# Reshaping a minibinder for a Campylobacterales periplasmic protein

A methionine sits on an exposed strand of our target, a periplasmic protein from Campylobacterales. Our 70-residue starting minibinder pairs its third strand with that strand and lays its helix against a neighboring target helix.

Target sequence: MVLLFMLIVYVNYVMHFQKDVEKIEKNIVNIEQRILKEEKLFEQRDKFKEINVTKGYTHLFYDGLKHSYSEAMGIFQQDIQLSAKRTNCTIVNTQWQDMPKDKGRGYEVLSLRLILSATPENFVKFQQHMRKKPQLFVFNQLNMVKERRKNLLRISITLFAYRSSENEK

Starting binder: MKKTYKLKLKLKNLDTGEEKEVKIKAENIEELFEKQAKVLEAAASSDDVEITMNDEDGGVVVFILPKDDD

In silico complex, binder last:
């Protein structure tokens, strides 16, 4: 009967179209899941490179209400000098490094290149002394070479500290 | 689970070019520093050596928690 044949053709056509739509929808969902996964991976990777201000780390920053950028850098250098002196580490060189200005993060990075001469024991004591200060300090690009004098290391470090900038004066 | 502190040191012998990797694992920061001092002292006493120090991921060495105890 012609009506039955036409119904069968119609049903086959609709089911094929629905399969194509379902395939497209599945692909869209898969792409969205991949994008979300990549965003999570990107967020995790950057988490260790930047301070998470929303977790209350701002209390470990130099206070931007009390200190300008240059003043905070000076205090940061003084903190390093004091810690080195108290732990019998010799400062060979200290160099301020320019950092990008605050890009709406609410904080600025303070960067110093430091070269020390110290015994292994005294360098560890220097790290411990710095850790006991109220500010957050990050040791970056830490490289050491033995000096000719026995048990003495030449230590090259980039040190980071942080200044709040949302309350800048 | 207990908080675990990890540090990786890459020791390069400057005479031979031989490289050695030392991993330090500790349950607290004081133990981490103590173990670090022993490794650095041994390396500094024996050979001309270059030491590169990183966290476990080969990245930045971070000393968070700079609070004065007590």
């Amino acid at each position: 009967m012609v009506l039955l044949f036409m119904l069968i053709v119609y049903v086959n056509y609709v089911m094929h179209f629905q399969k194509d739509v379902e395939k497209i929808e599945k692909n869209i969902v898969n792409i969205e899941q991949r994008i979300l996964k990549e965003e999570k991976l990107f967020e995790q990777r950057d988490k260790f490179k930047e301070i998470n201000v929303t977790k209350g780390y701002t209390h470990l920053f130099y206070d931007g209400l009390k200190h300008s950028y240059s003043e905070a850098m000076g205090i940061f250098q003084q903190d390093i000098q004091l810690s080195a002196k108290r732990t019998n580490c010799t400062i060979v060189n200290t160099q301020w490094q320019d950092m990008p200005k605050d890009k709406g993060r609410g904080y600025e990075v303070l960067s110093l290149r430091l070269i020390l001469s110290a015994t292994p024991e005294n360098f560890v004591k220097f790290q411990q002394h710095m850790r006991k200060k109220p500010q957050l300090f990050v040791f970056n690009q830490l490289n050491m070479v033995k000096e000719r004098r026995k048990n003495l290391l030449r230590i090259s470090i980039t040190l980071f500290a942080y200044r709040s900038s949302e309350n800048e004066k | 689970m207990k908080k675990t502190y990890k540090l990786k040191l890459k020791l390069k012998n400057l005479d031979t070019g031989e490289e050695k990797e030392v991993k330090i694992k500790a349950e607290n920061i004081e133990e981490l520093f103590e173990k670090q001092a022993k490794v650095l002292e041994a390396a500094a006493s024996s050979d001309d050596v270059e030491i590169t120090m990183n966290d476990e991921d080969g990245g930045v060495v971070v000393f968070i928690l700079p609070k004065d105890d007590d």

All structures and outcomes here are computed, not measured, so real binding may differ. Each trial alters the best design so far, and only improvements carry forward. Swapped residues belong to the binder, and the partners they touch belong to the target.

## I51E

Ile51 forms a backbone hydrogen bond with target Met144. Does I51E bring about stronger binding than the starting design's?

No, predicted binding weakens, and no reliable pose emerges. Glutamate could make the same backbone bond, so the likely trouble is its charge beside nonpolar Met144.

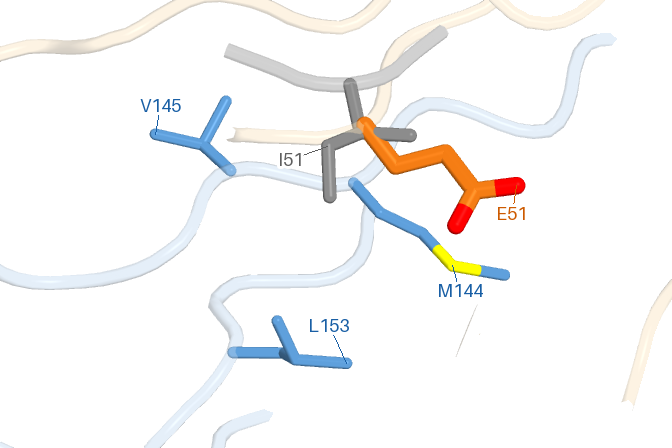
I51E is shown near target Met144, with the old side chain gray, the new orange and target residues blue. The close-ups each come from a single predicted structure, whose polar contacts are dashed; some don't hold up in repeat predictions, and the text doesn't count them.

## F63K+P66D

Phe63 grazes target Leu136 and Phe137, while Pro66 rests on target Leu60. What does F63K+P66D do to binding?

It weakens predicted binding, leaving the binder's placement uncertain. Charges probably suit these nonpolar neighbors poorly, though either swap could be responsible.

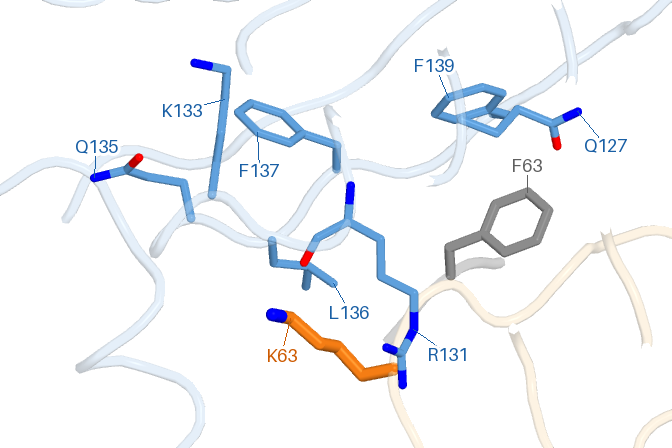
F63K is overlaid on the earlier pose near target Leu136 and Phe137.

## I51D+D68R

Ile51 pairs with target Met144, and Asp68 has no steady partner. Could I51D+D68R give the binder a tighter hold?

No, a looser hold is predicted, with no dependable pose. A second acid at position 51 again suggests misplaced charge, although Arg68 may contribute.

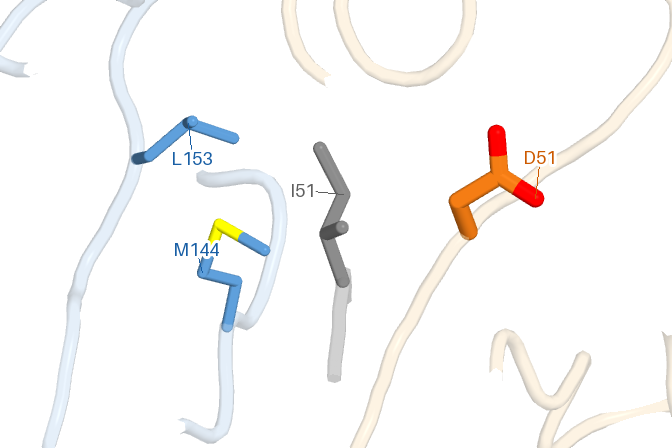
I51D appears beside target Met144 and Leu153.

## A37L

Ala37, on the binder's helix, touches target Val124. Is A37L good or bad for binding?

Good, by a large predicted margin, and we keep it. Leu37 reaches target Pro120 and Glu121 as well as Val124, probably filling space that alanine left empty. The pose shifts, and binder Asp47 gains a salt bridge to target Lys146.

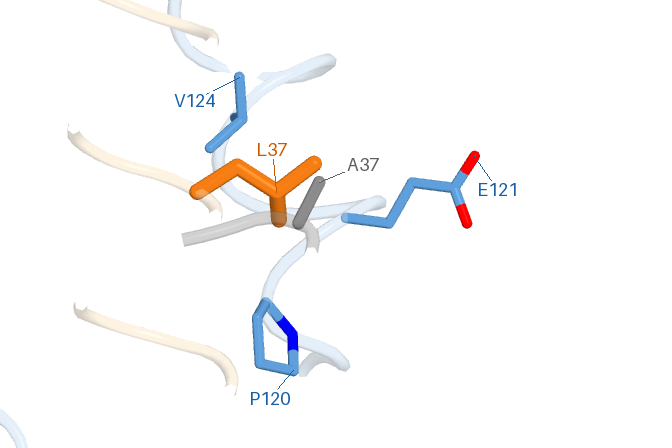
A37L faces target Pro120, Glu121 and Val124.

## L14F+V60I+D69E

In the binder's loops, Leu14 skims target Asn27 and Val145, Val60 meets Val138, and Asp69 lacks a partner. How would you rate L14F+V60I+D69E?

Harmful, the prediction says. Phe14 settles on Val145, but Ile60 only brushes Asn140 and Gln141. The binder moves and loses its Asp47 salt bridge, which may outweigh the new contacts.

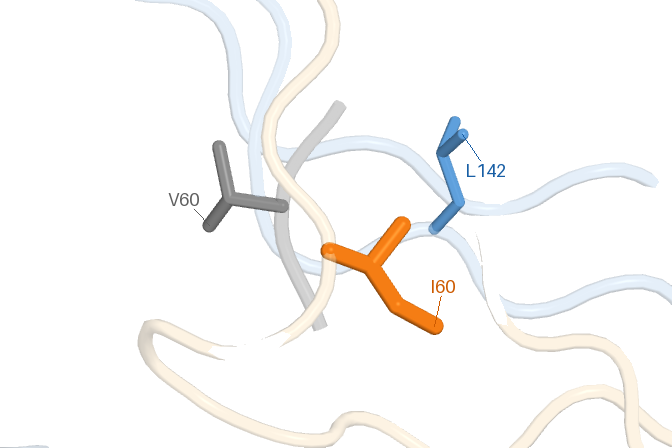
V60I is shown with target Leu142.

## F63L+P66L

Phe63 now lies against target Gln127, Arg131 and Phe139, while Pro66 makes no lasting contact. In your view, does F63L+P66L make the binder stick better?

No, predicted binding stays roughly where it was. Leu63 retains only Phe139, while Leu66 gains a backbone hydrogen bond to Arg131, so losses and gains may cancel.

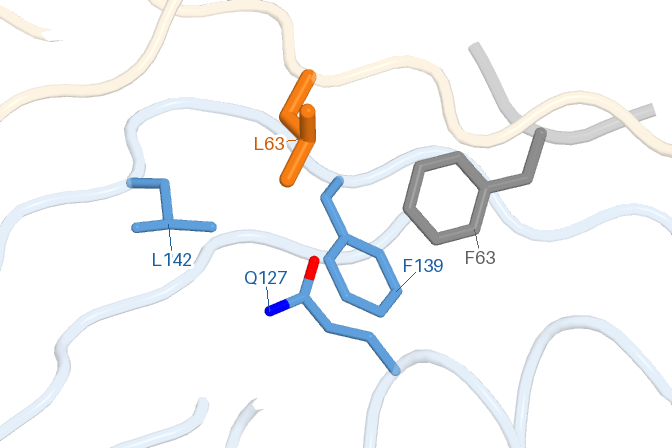
F63L appears near target Gln127 and Phe139.

## L11I+A44M

Leu11, on the first strand, has no steady partner; Ala44, on the helix, touches target Pro120 and Leu153. Does L11I+A44M bring stronger binding than the best design so far?

Yes, stronger binding is predicted, and both swaps stay. Met44 keeps alanine's partners and adds Lys146, Asn151 and Leu152, while Ile11 remains off the interface. Methionine's flexible reach is a plausible explanation, though neither swap is tested alone.

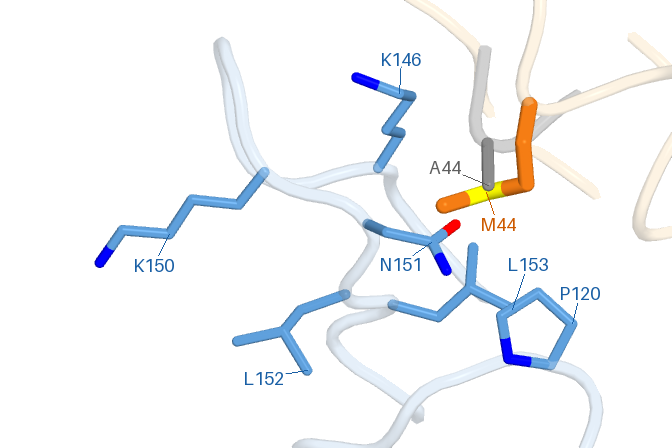
A44M is shown among target Pro120, Lys146 and Leu153.

## K38A

Lys38 sits on the helix without steady target contact. What does K38A do to binding?

Nothing notable; computed binding holds steady. Ala38 finds no partner either, which probably explains the indifference.

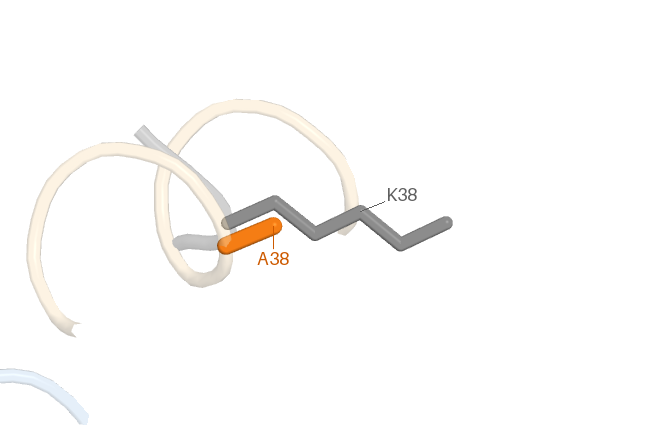
K38A has no target residue close enough to draw.

## F33L+I51L+F63Q

Phe33 spans target Val124, Gln127, Gln128 and Arg131; Ile51 meets Met144; Phe63 touches Gln127 and Phe139. Could F33L+I51L+F63Q tighten the hold?

No, the modelled hold loosens. In a shifted pose, Leu51 preserves its contacts, but Leu33 loses Val124 and Arg131, and Gln63 makes only glancing contacts. Removing two broad aromatic surfaces likely costs packing.

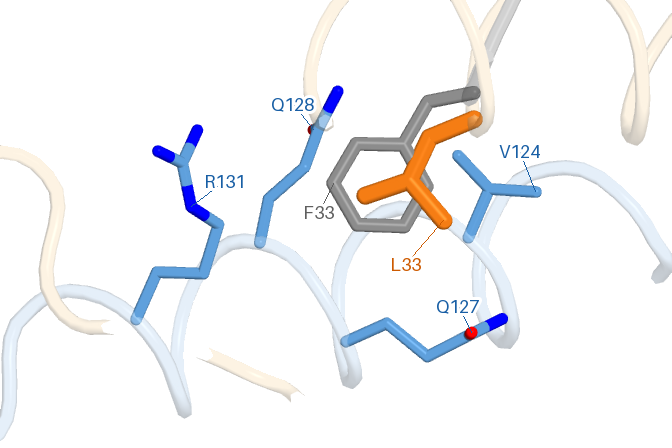
F33L faces target Val124, Gln127, Gln128 and Arg131.

## F63Y+L65H+K67E

Phe63 touches target Gln127 and Phe139, Leu65 lies along Arg131 through Pro134, and Lys67 grazes target Leu60. Is F63Y+L65H+K67E good or bad?

Neither, by prediction. Tyr63 hydrogen-bonds to Gln127 and Glu67 to target His59, while His65 rests on Leu60 and Pro134. The new bonds may merely replace bonds to water.

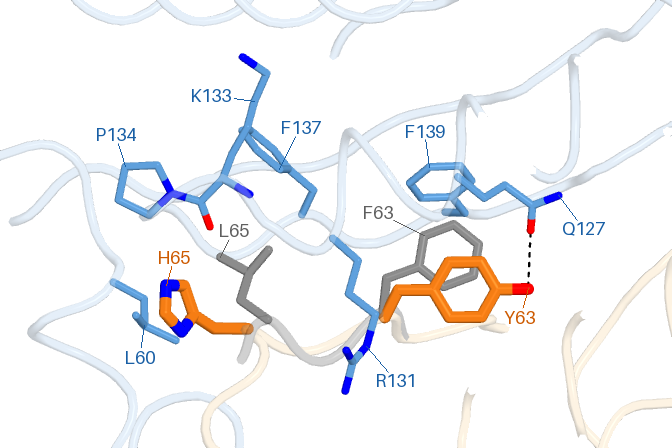
L65H and F63Y appear with target Leu60, Gln127, Pro134 and Phe139.

## E50N+M53Y

On the pairing strand, Glu50 engages target Asn143 and Val145, and Met53 pairs with Leu142. How would you rate E50N+M53Y?

Most likely harmful to predicted binding. The shorter Asn50 keeps a hydrogen bond to Asn143 but stops packing there, while Tyr53 adds Met144 and the pose shifts. These contacts do not clearly explain the decline.

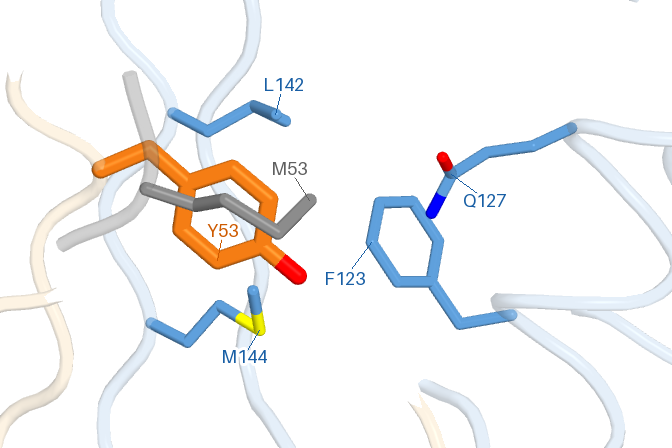
M53Y is shown beside target Leu142 and Met144.

## L40E+D48E

Leu40 presses from the helix onto target Met144, and loop residue Asp48 forms a salt bridge with Arg148. Would you expect L40E+D48E to stick better?

No, predicted binding becomes far worse, and no trustworthy pose remains. Burying a charge against methionine is the likelier cause, since the other swap merely lengthens an acid.

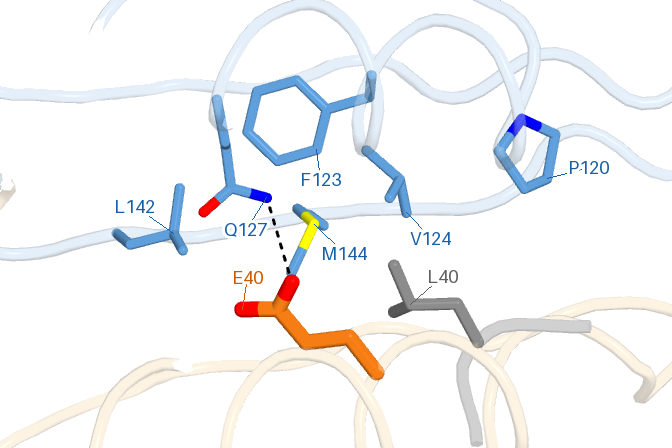
L40E appears among target Phe123, Val124 and Met144.

## D48E+K67N

Asp48 bridges to target Arg148, and Lys67 skims target Leu60. Does D48E+K67N bring about stronger binding?

No; predicted binding matches the best design so far. Glu48 loses the bridge, and Asn67 brushes Arg131. That bridge seems dispensable, which strengthens our suspicion of L40E.

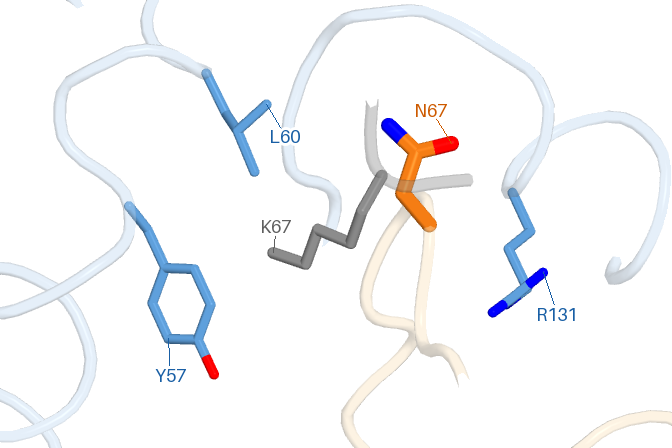
K67N is shown with target Tyr57, Leu60 and Arg131.

## Q36R+L37S+M53I

Gln36 hydrogen-bonds to target Gln127; Leu37 covers Pro120, Glu121 and Val124; Met53 pairs with Leu142. What does Q36R+L37S+M53I do to binding?

It greatly weakens predicted binding. The pose shifts, with Arg36 and Ile53 keeping their partners and adding others, but Ser37 scarcely reaches the target. Lost leucine packing would fit the A37L result, though this trial cannot separate the swaps.

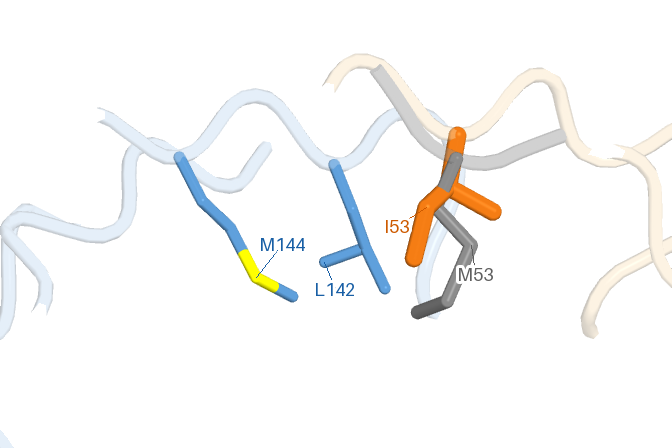
M53I appears beside target Leu142 and Met144.

## F63Y

Phe63 rests on target Gln127 and Phe139. Could F63Y alone give a tighter hold?

No, the expected hold stays similar. Tyr63 keeps both partners, suggesting that its hydroxyl adds little to the ring.

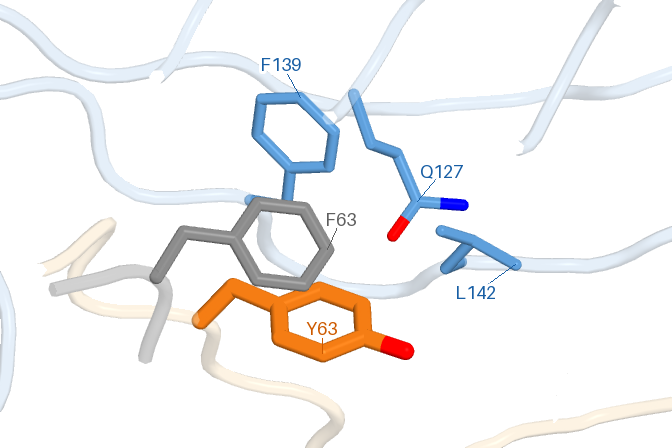
F63Y is shown near target Gln127 and Phe139.

## V60P+V61I+V62A

Loop residue Val60 touches target Val138, Val61 shares a backbone hydrogen bond with Phe139, and Val62 grazes Val138. Is V60P+V61I+V62A good or bad?

Good for predicted binding, and all three swaps carry forward. Pro60 meets Asn140, Ile61 keeps the backbone bond, and Ala62 makes only light contacts. As the pose shifts, binder Gln36 regains target Val124 and binder Phe63 regains Arg131. Proline may stiffen the loop favorably, but the credit belongs to the set.

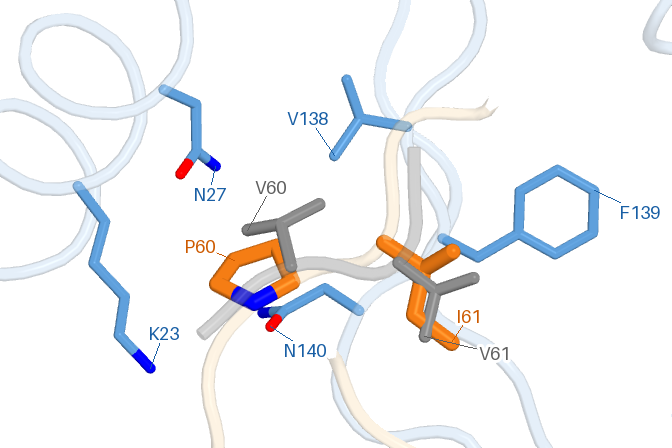
V60P and V61I appear alongside target Val138, Phe139 and Asn140.

## I29P+D47P+E50Q

Ile29 touches target Arg131, Asp47 bridges to Lys146, and Glu50 engages Asn143 and Val145. How would you rate I29P+D47P+E50Q?

Neutral, according to the prediction. Pro29 and Gln50 preserve their contacts, while Pro47 loses the salt bridge. New backbone hydrogen bonds from binder Met44 and Ser46 to Lys146 may compensate.

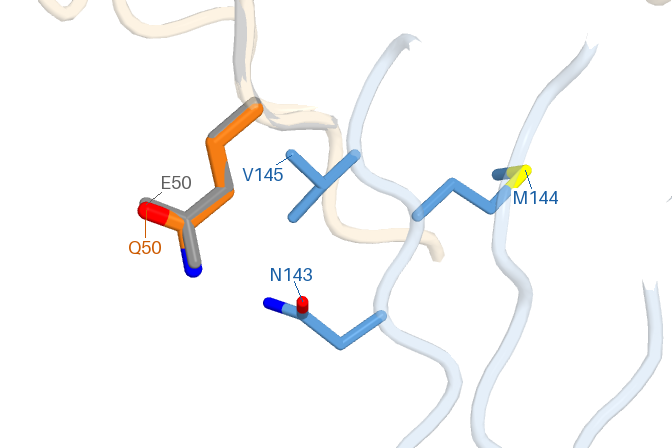
E50Q is shown with target Asn143, Met144 and Val145.

## T52Q

Thr52, on the pairing strand, now only skims target Leu142 and Asn143. Do you think T52Q makes the binder stick better?

No, computed binding stays about level. Although the pose shifts, Gln52 touches the same residues just as lightly, so its extra length apparently goes unused.

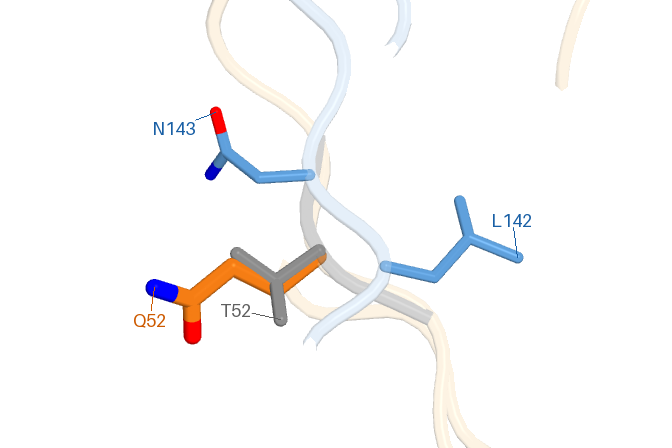
T52Q appears near target Leu142 and Asn143.

## What this target wants

The best design overall carries L11I+A37L+A44M+V60P+V61I+V62A and is predicted to bind far better than the start, with a confidently modelled interface.

Final binder: MKKTYKLKLKIKNLDTGEEKEVKIKAENIEELFEKQLKVLEAAMSSDDVEITMNDEDGGPIAFILPKDDD

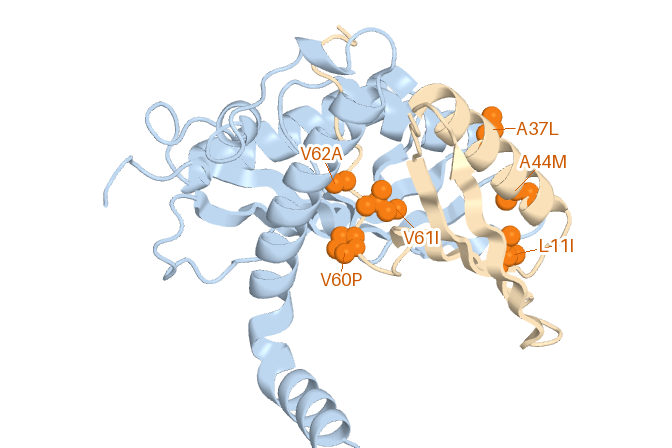
The final complex shows the target in pale blue, the binder in pale orange and the changed side chains as orange spheres.

The predictions favor a binder helix with a substantial nonpolar face: Phe33 and Leu37 against the target helix around Val124, Leu40 on target Met144, and Met44 reaching toward target Leu153. Leucine at 37 is the only gain traced to a single swap.

They also favor backbone pairing from binder positions 49, 51 and 53 to target Lys146, Met144 and Leu142, with a nonpolar side chain at 51. Beyond that strand, they prefer the binder's Pro60, Ile61 and Ala62 together beside target Phe139. Binder position 63 accepts phenylalanine or tyrosine, and the salt bridges from 47 and 48 appear replaceable.

The predictions argue against acids at binder position 51. Less certainly, because those swaps come in combinations, they disfavor an acid at 40, a small polar residue at 37, a smaller side chain at 33, and lysine or glutamine at 63.